Biochemist: The binder covers a mostly helical patch, with adjoining loops, on the PTS sugar transporter subunit IIA from Companilactobacillus sp.

The target sequence, possibly one domain of the protein, is MKISLRNNFENVELTNNNQIEAVKKTAELLAIDLGASYQEIVSGLFAREAVSDTDVGEGVVINHAYSSDVKEPVLFVVSFDHEIGWNYPDVTPVDTIIAIVLPVSFQDHNFVQSVRDNVRLKIETGETFTDVRIDSANNAELDDNLNTFLLHPALA

The starting design, an 89-residue minibinder, is MSEEEREELLEAAFEALMRVLAALLNLMESHPDDPEIRAELKQLHRRVVERVEETLAEEAGSRKGRRLRHLVKEMAESFEEEEERARRR

The predicted pose of the binder on its target:
Amino acid sequence: MKISLRNNFENVELTNNNQIEAVKKTAELLAIDLGASYQEIVSGLFAREAVSDTDVGEGVVINHAYSSDVKEPVLFVVSFDHEIGWNYPDVTPVDTIIAIVLPVSFQDHNFVQSVRDNVRLKIETGETFTDVRIDSANNAELDDNLNTFLLHPALA
Amino acid sequence: MSEEEREELLEAAFEALMRVLAALLNLMESHPDDPEIRAELKQLHRRVVERVEETLAEEAGSRKGRRLRHLVKEMAESFEEEEERARRR
Repeated sequence: MKISLRNNFENVELTNNNQIEAVKKTAELLAIDLGASYQEIVSGLFAREAVSDTDVGEGVVINHAYSSDVKEPVLFVVSFDHEIGWNYPDVTPVDTIIAIVLPVSFQDHNFVQSVRDNVRLKIETGETFTDVRIDSANNAELDDNLNTFLLHPALA
Repeated sequence: MSEEEREELLEAAFEALMRVLAALLNLMESHPDDPEIRAELKQLHRRVVERVEETLAEEAGSRKGRRLRHLVKEMAESFEEEEERARRR
């Protein structure tokens, strides 16, 4: 599977640097960019945060929401200008959310968890999202490199 | 019931609770100039948060319970900030 990178938002500012404001801002940016329901996106992101850890290491969270307004999976990167505490009570500093918006018809409900597990293993073996950014000269290269980072199996 | 089945039910319940709280916050944010709707949302939000916190008191020793309790607390604070902001105009 390939998930097209729709947009890469950098240096995003928050009124307050906390998890709630980060999730709300992410959903706002995604909803505006897609012309999609903010409520579907924000509620999906919060619902996922209640289940289990979304951070994958190196200050990165991978989260998702289902939207009735998209026809194919799409990918966003949202990078904040400050670190945000995540996964209370074991506060983990986060500065990046990788958000996947899935059509409501999407059948593989374990897909994003498999992506998180794959990326966690890659990070444990020395790959980083920072290197993905450094190796990407533009958004087209970022799209390709991010798809490899997220979707190609970790070896080893 | 197996431990895996219990955990799956708790996860589904926590997802549903967070969807309700997110919806209440969004509705409050979407109706800044309707004092009747805001008063009803405030009362409903208070009832929901109180019930959730009572339920989570039984799960306070687990990581999942502490995570959800933290999220609920921060969502409630965000809701209260939104209610206060509209009063100040």

How do they meet?

Structural biologist: Every structure here, and every gain, loss or tie, is a computed estimate rather than a measurement. The binder's first helix lies along the target's Tyr38 to Val51. Its third helix crosses the target's Ile20 and Phe46 and reaches loops bearing Asp53 and Asp90. Each round alters the best binder so far, called the reference.

Biochemist: What comes of Arg19 to Ile, Ala22 to Ile and Leu71 to Ile?

Structural biologist: The variant is predicted to bind more weakly, so the starting design remains the reference. Ile19 keeps arginine's contacts with the target's Ser43 and Ala47, and Ile22 adds target Val42, but Ile71 loses target Ala50. The binder's Met18, Asn26 and Ser78 also lose contacts, suggesting that the branched side chains disturb how the helices sit.

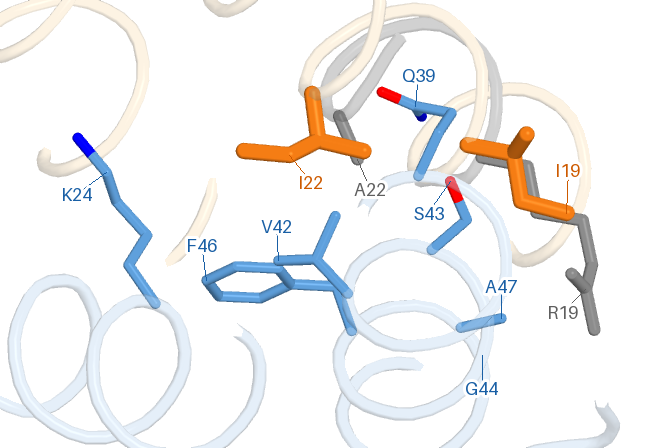
Ala22 to Ile and Arg19 to Ile near the target's Val42, Ser43, Phe46 and Ala47, with old side chains gray, new ones orange and target residues blue. In every panel, a dashed line is a polar contact in that particular model; a bond that most other predictions lack is treated as absent in the text.

Biochemist: And Met18 to Lys with Arg66 to Tyr?

Structural biologist: That pair is predicted to destabilize the complex severely and is dropped. Met18 lies against the target's Phe46 and Ala50, and Arg66 against its Pro89, but the variant cannot be placed reliably. Burying a charge on that nonpolar patch is a plausible cause, though Tyr66 may contribute.

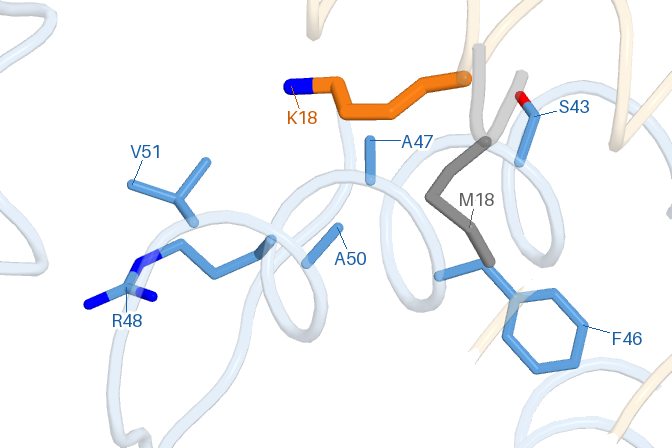
Met18 to Lys beside the target's Phe46 and Ala50.

Biochemist: What about Glu15 to Gln and Ala23 to Val?

Structural biologist: This design outperforms in silico and becomes the reference. Gln15 covers the target's Ala47 and Val51 as glutamate does, without the charge. Val23 rests against target Gln39, which alanine only grazes. Either the neutral side chain or the added packing could be responsible.

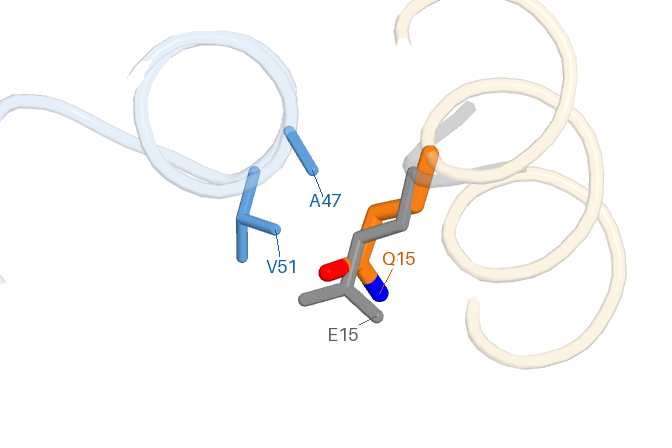
Glu15 to Gln beside the target's Ala47 and Val51.

Biochemist: How do Ala22 to Ser, Gln43 to Val and Glu50 to Arg fare?

Structural biologist: Predicted binding is essentially unchanged, and the reference stays. Ser22 hydrogen-bonds to the target's Gln39 and Ser43 and touches its Phe46, while the binder's Asn26 loses packing against Gln39. The other substitutions, on the second helix, make no lasting target contact. The new hydrogen bonds may merely repay the cost of taking a hydroxyl out of water.

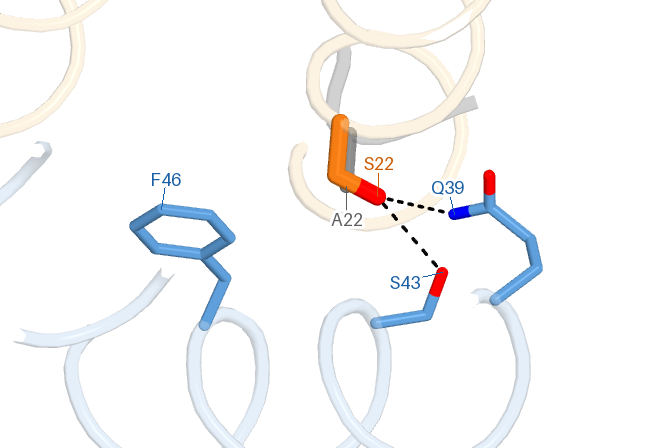
Ala22 to Ser among the target's Gln39, Ser43 and Phe46.

Biochemist: Suppose Arg19 goes to Ala and Leu68 to Gln.

Structural biologist: They are expected to hurt badly, and neither is kept. Arg19 spans the target's Ser43 and Ala47, whereas alanine scarcely reaches Ser43. Gln68 trades packing on target Ala50 for a hydrogen bond to its backbone. The binder's Phe14 gains Ala50, but Met18 leaves target Phe46. Lost nonpolar coverage probably outweighs the gains.

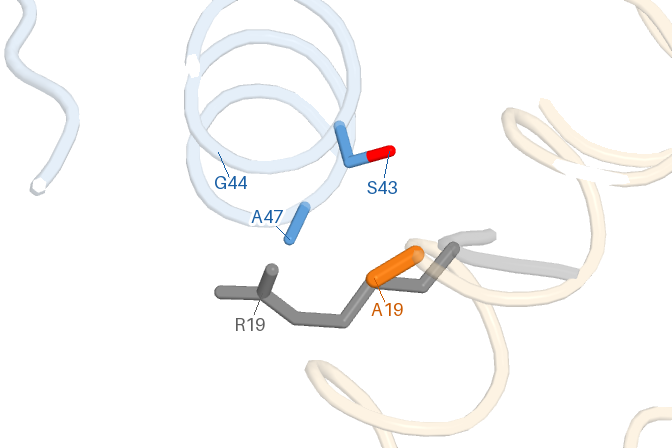
Arg19 to Ala near the target's Ser43 and Ala47.

Biochemist: What happens with Gln15 to Ala, Met18 to Val and Lys64 to Gln?

Structural biologist: Tighter binding is predicted, and all three enter the reference. Ala15 keeps the target's Ala47 but gives up Val51, and Val18 still covers its Phe46 and Ala50. Where Lys64 only brushes target Val51, Gln64 hydrogen-bonds to the backbone of Ala50 and Val51. The binder's Arg19 also gains a hydrogen bond to target Ser43. Smaller side chains may let the helices settle closer, although no substitution can be credited alone.

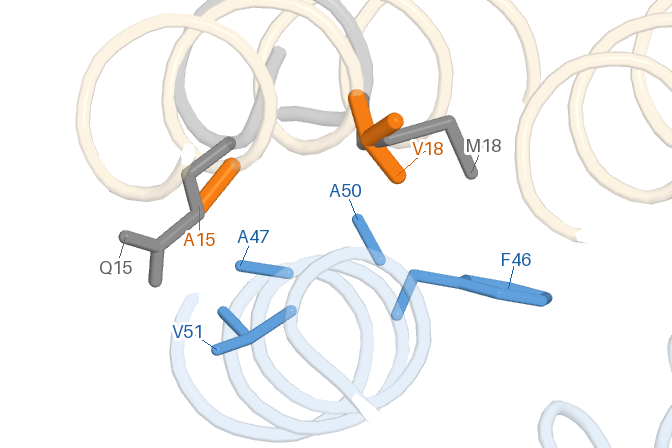
Met18 to Val and Gln15 to Ala facing the target's Phe46, Ala47, Ala50 and Val51.

Biochemist: And Arg63 to Asn with Gln64 to Ile?

Structural biologist: This variant underperforms by a wide margin in silico and is set aside. Arg63's salt bridges to the target's Asp53 and Asp90 disappear, as do Gln64's backbone hydrogen bonds, and neither replacement holds a steady contact. The binder's Arg67 also loses its bond to the backbone of target Glu49. The acidic loops seem to need long, polar partners.

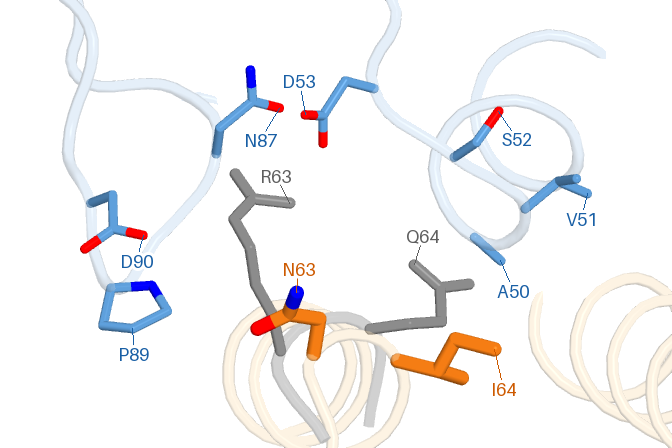
Arg63 to Asn and Gln64 to Ile near the target's Ala50, Val51, Asp53 and Asp90.

Biochemist: What of Glu11 to Val, Gln64 to Ile and Leu71 to Phe?

Structural biologist: Much weaker binding is predicted, so the reference stands. Val11 and Ile64 both pack against the target's Val51, and Phe71 adds its Ile20 and Phe46 to leucine's Glu49 and Ala50. But isoleucine cannot make Gln64's hydrogen bonds, and the binder loses Ala15's packing and Arg19's hydrogen bond. Extra hydrophobic contact apparently fails to compensate, and the ring may crowd the interface.

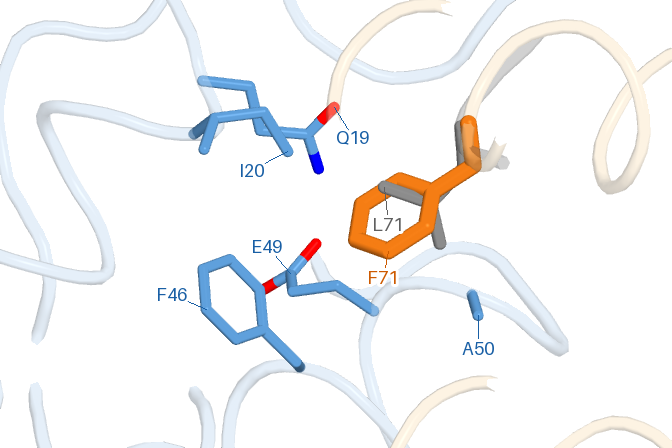
Leu71 to Phe among the target's Ile20, Phe46, Glu49 and Ala50.

Biochemist: How about Glu11 to Thr and Ala22 to Val?

Structural biologist: The pair is expected to hurt and is not carried forward. Thr11 touches the target's Val51 more fully than glutamate, and Val22 adds target Val42. Meanwhile the binder's Arg19 loses its bond to target Ser43, and Met75 loses target Phe46. As with isoleucine, a branched residue at 22 may wedge the surfaces apart.

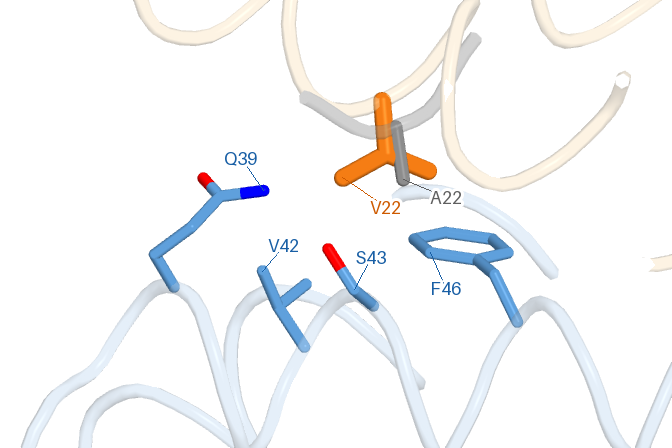
Ala22 to Val beside the target's Val42, Ser43 and Phe46.

Biochemist: What do Leu25 to Gln, Arg63 to Gln and Leu68 to Glu do?

Structural biologist: They are predicted to destabilize the complex greatly and are discarded. In the reference, these positions touch the target's Lys24, its two loop aspartates and its Ala50, respectively. The variant has no dependable bound arrangement to inspect. Removing a positive charge and adding a negative one near an acidic surface is a likely problem.

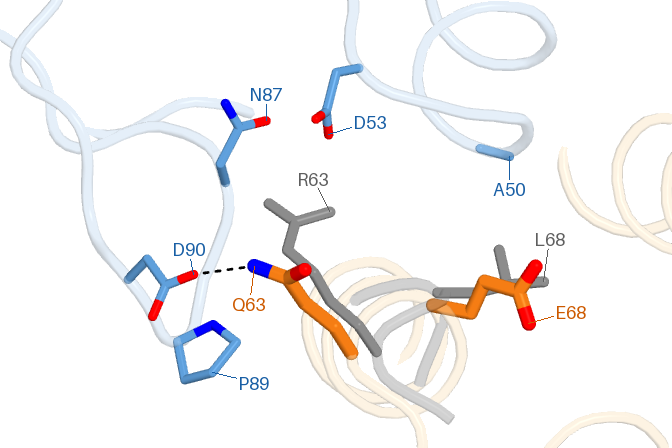
Arg63 to Gln and Leu68 to Glu near the target's Ala50, Asp53 and Asp90.

Biochemist: And Asn26 to Thr, Glu74 to Ser and Met75 to Leu?

Structural biologist: These are expected to help, and the reference takes all three. Thr26 preserves asparagine's packing on the target's Tyr38 and its hydrogen bond to Gln39. Ser74 still touches target Ile20, without a charge, and Leu75 covers both Ile20 and Phe46, where methionine in the outgoing reference reaches only Phe46. A better fit around that nonpolar pair is a reasonable explanation.

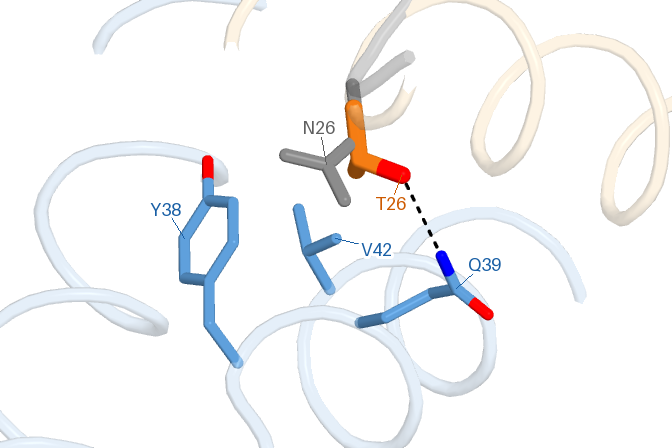
Asn26 to Thr beside the target's Tyr38 and Gln39.

Biochemist: What follows from Thr26 to Met, Arg63 to Phe and Leu68 to Trp?

Structural biologist: In silico the design underperforms heavily, leaving the reference in place. Met26 touches the target's Tyr38 and Gln39 but loses the hydrogen bond. Phe63 exchanges the salt bridges for contact with target Pro89. Trp68 packs on target Ala50 and bonds to its backbone, while the binder's Gln64 loses that bond. Bulk seems a poor replacement for charge pairing.

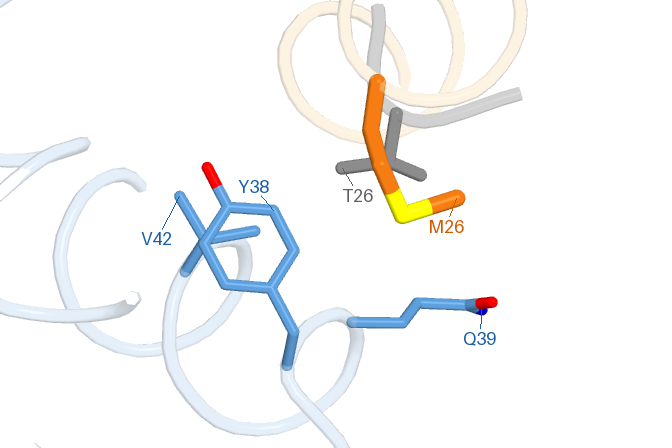
Thr26 to Met near the target's Tyr38 and Gln39.

Biochemist: What about Thr26 to Asn with Arg67 to Ile?

Structural biologist: The variant is predicted to bind more weakly and is dropped. Asn26 makes the same contacts as threonine, which points toward position 67. Arginine there forms a salt bridge with the target's Asp53, bonds to the Glu49 backbone and lies against Ser52, Asn87 and Tyr88. Isoleucine retains only Asn87, and new packing by the binder's Gln64 and Leu71 apparently falls short.

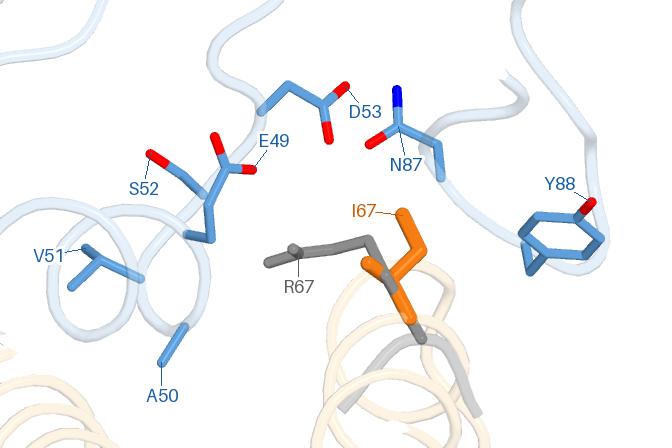
Arg67 to Ile near the target's Glu49, Ser52, Asp53, Asn87 and Tyr88.

Biochemist: And Val18 to Ile with Arg67 to Asn?

Structural biologist: This pair is predicted to destabilize the complex, so it is not kept. Ile18 adds the target's Ala47 to valine's contacts. Asn67 touches target Asn87 and bonds to the Tyr88 backbone, but the salt bridge is gone, and the binder's Thr26 loses its hydrogen bond. Polarity alone probably cannot replace arginine's reach and charge.

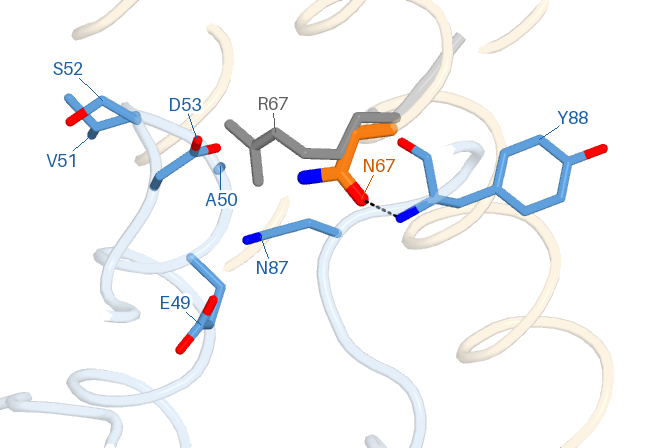
Arg67 to Asn near the target's Asp53, Asn87 and Tyr88.

Biochemist: How do Gln64 to His and Leu75 to Val compare?

Structural biologist: They underperform in silico, and the reference holds. His64 only skims the target's Ala50 and Val51, without glutamine's hydrogen bonds. The shorter Val75 keeps target Phe46 but misses Ile20. Either loss could explain the result.

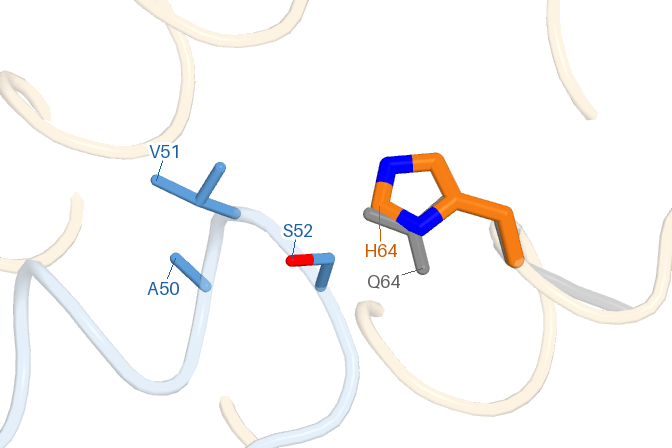
Gln64 to His beside the target's Ala50 and Val51.

Biochemist: What about Val18 to Ala and Ser78 to Asp?

Structural biologist: Those are expected to hurt, and both are left out. Ala18 hardly reaches the target's Phe46 and Ala50, which valine covers. Ser78 only grazes target Ile20, while Asp78 pairs with target Lys24 but sits near the like-charged Glu21. The binder's Gln64 and Arg67 also lose backbone hydrogen bonds, despite some new packing nearby. An underfilled patch and charge repulsion may both contribute.

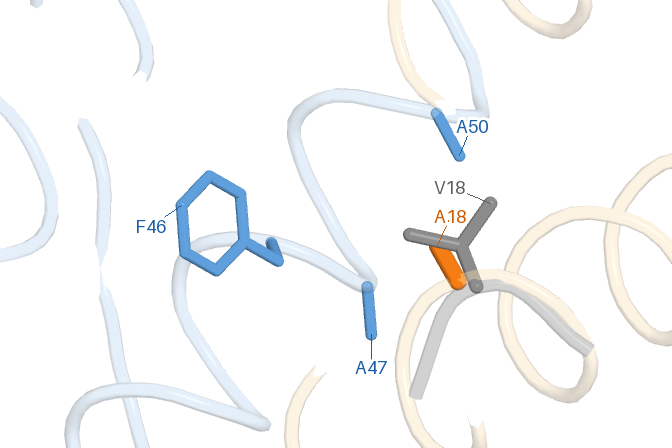
Val18 to Ala facing the target's Phe46, Ala47 and Ala50.

Biochemist: And Glu7 to Arg with Glu82 to Ala?

Structural biologist: This design is predicted to bind more tightly and becomes the reference. Neither position contacts the target steadily, before or after. The binder's Gln64 switches its hydrogen bonding from the target's backbone to Asp53, and Thr26 loses its bond to target Gln39. These contacts do not explain the gain, though a less negative binder may suit an acidic target.

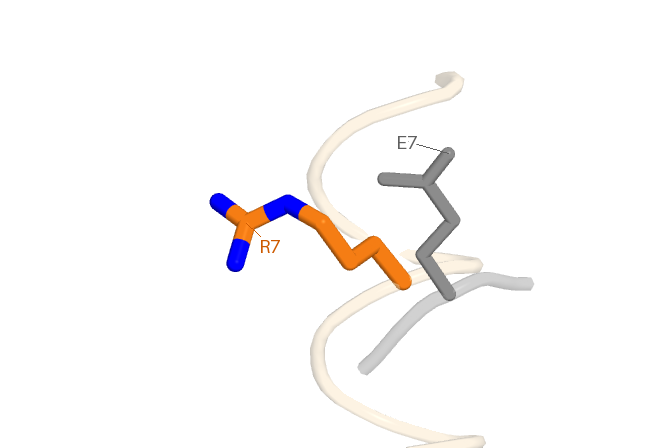
Glu7 to Arg, with no target residue close enough to be drawn.

Biochemist: Which design is best overall?

Structural biologist: That latest one, which far outperforms the starting design in silico and has a confidently predicted interface. Its sequence is MSEEERRELLEAAFAALVRVLAVLLTLMESHPDDPEIRAELKQLHRRVVERVEETLAEEAGSRQGRRLRHLVKSLAESFEEAEERARRR

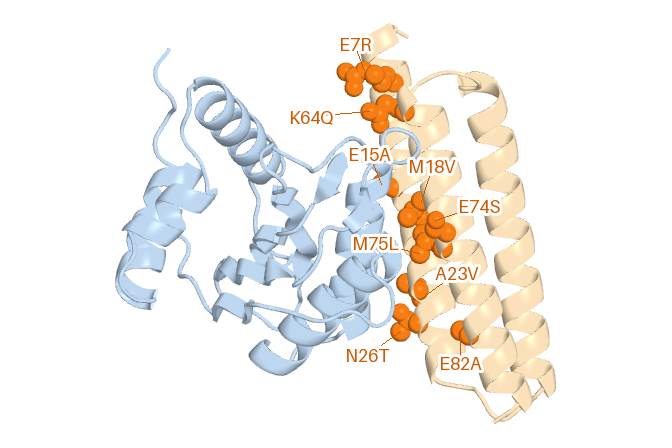
The final complex, with the target pale blue, the binder pale orange and side chains that differ from the start as orange spheres.

Biochemist: So what does this target want from a binder?

Structural biologist: The predictions favor moderately sized nonpolar side chains over the target's Ile20, Phe46 and Ala50: valine at binder position 18 and leucines at 68, 71 and 75. They favor a small residue at 22, Arg19 across the target's Ser43 and Ala47, and Val23 and Thr26 against its Gln39. At the acidic loops, they favor arginines at 63 and 67, with a flexible hydrogen-bonding glutamine at 64, while Glu29 pairs with target Lys24.

They disfavor losing those arginines, branching at 22, a charge or too little bulk at 18, and polar or oversized residues at 68. Because the substitutions come in groups, each preference is an inference, but added contacts repeatedly fail to make up for disrupting existing ones.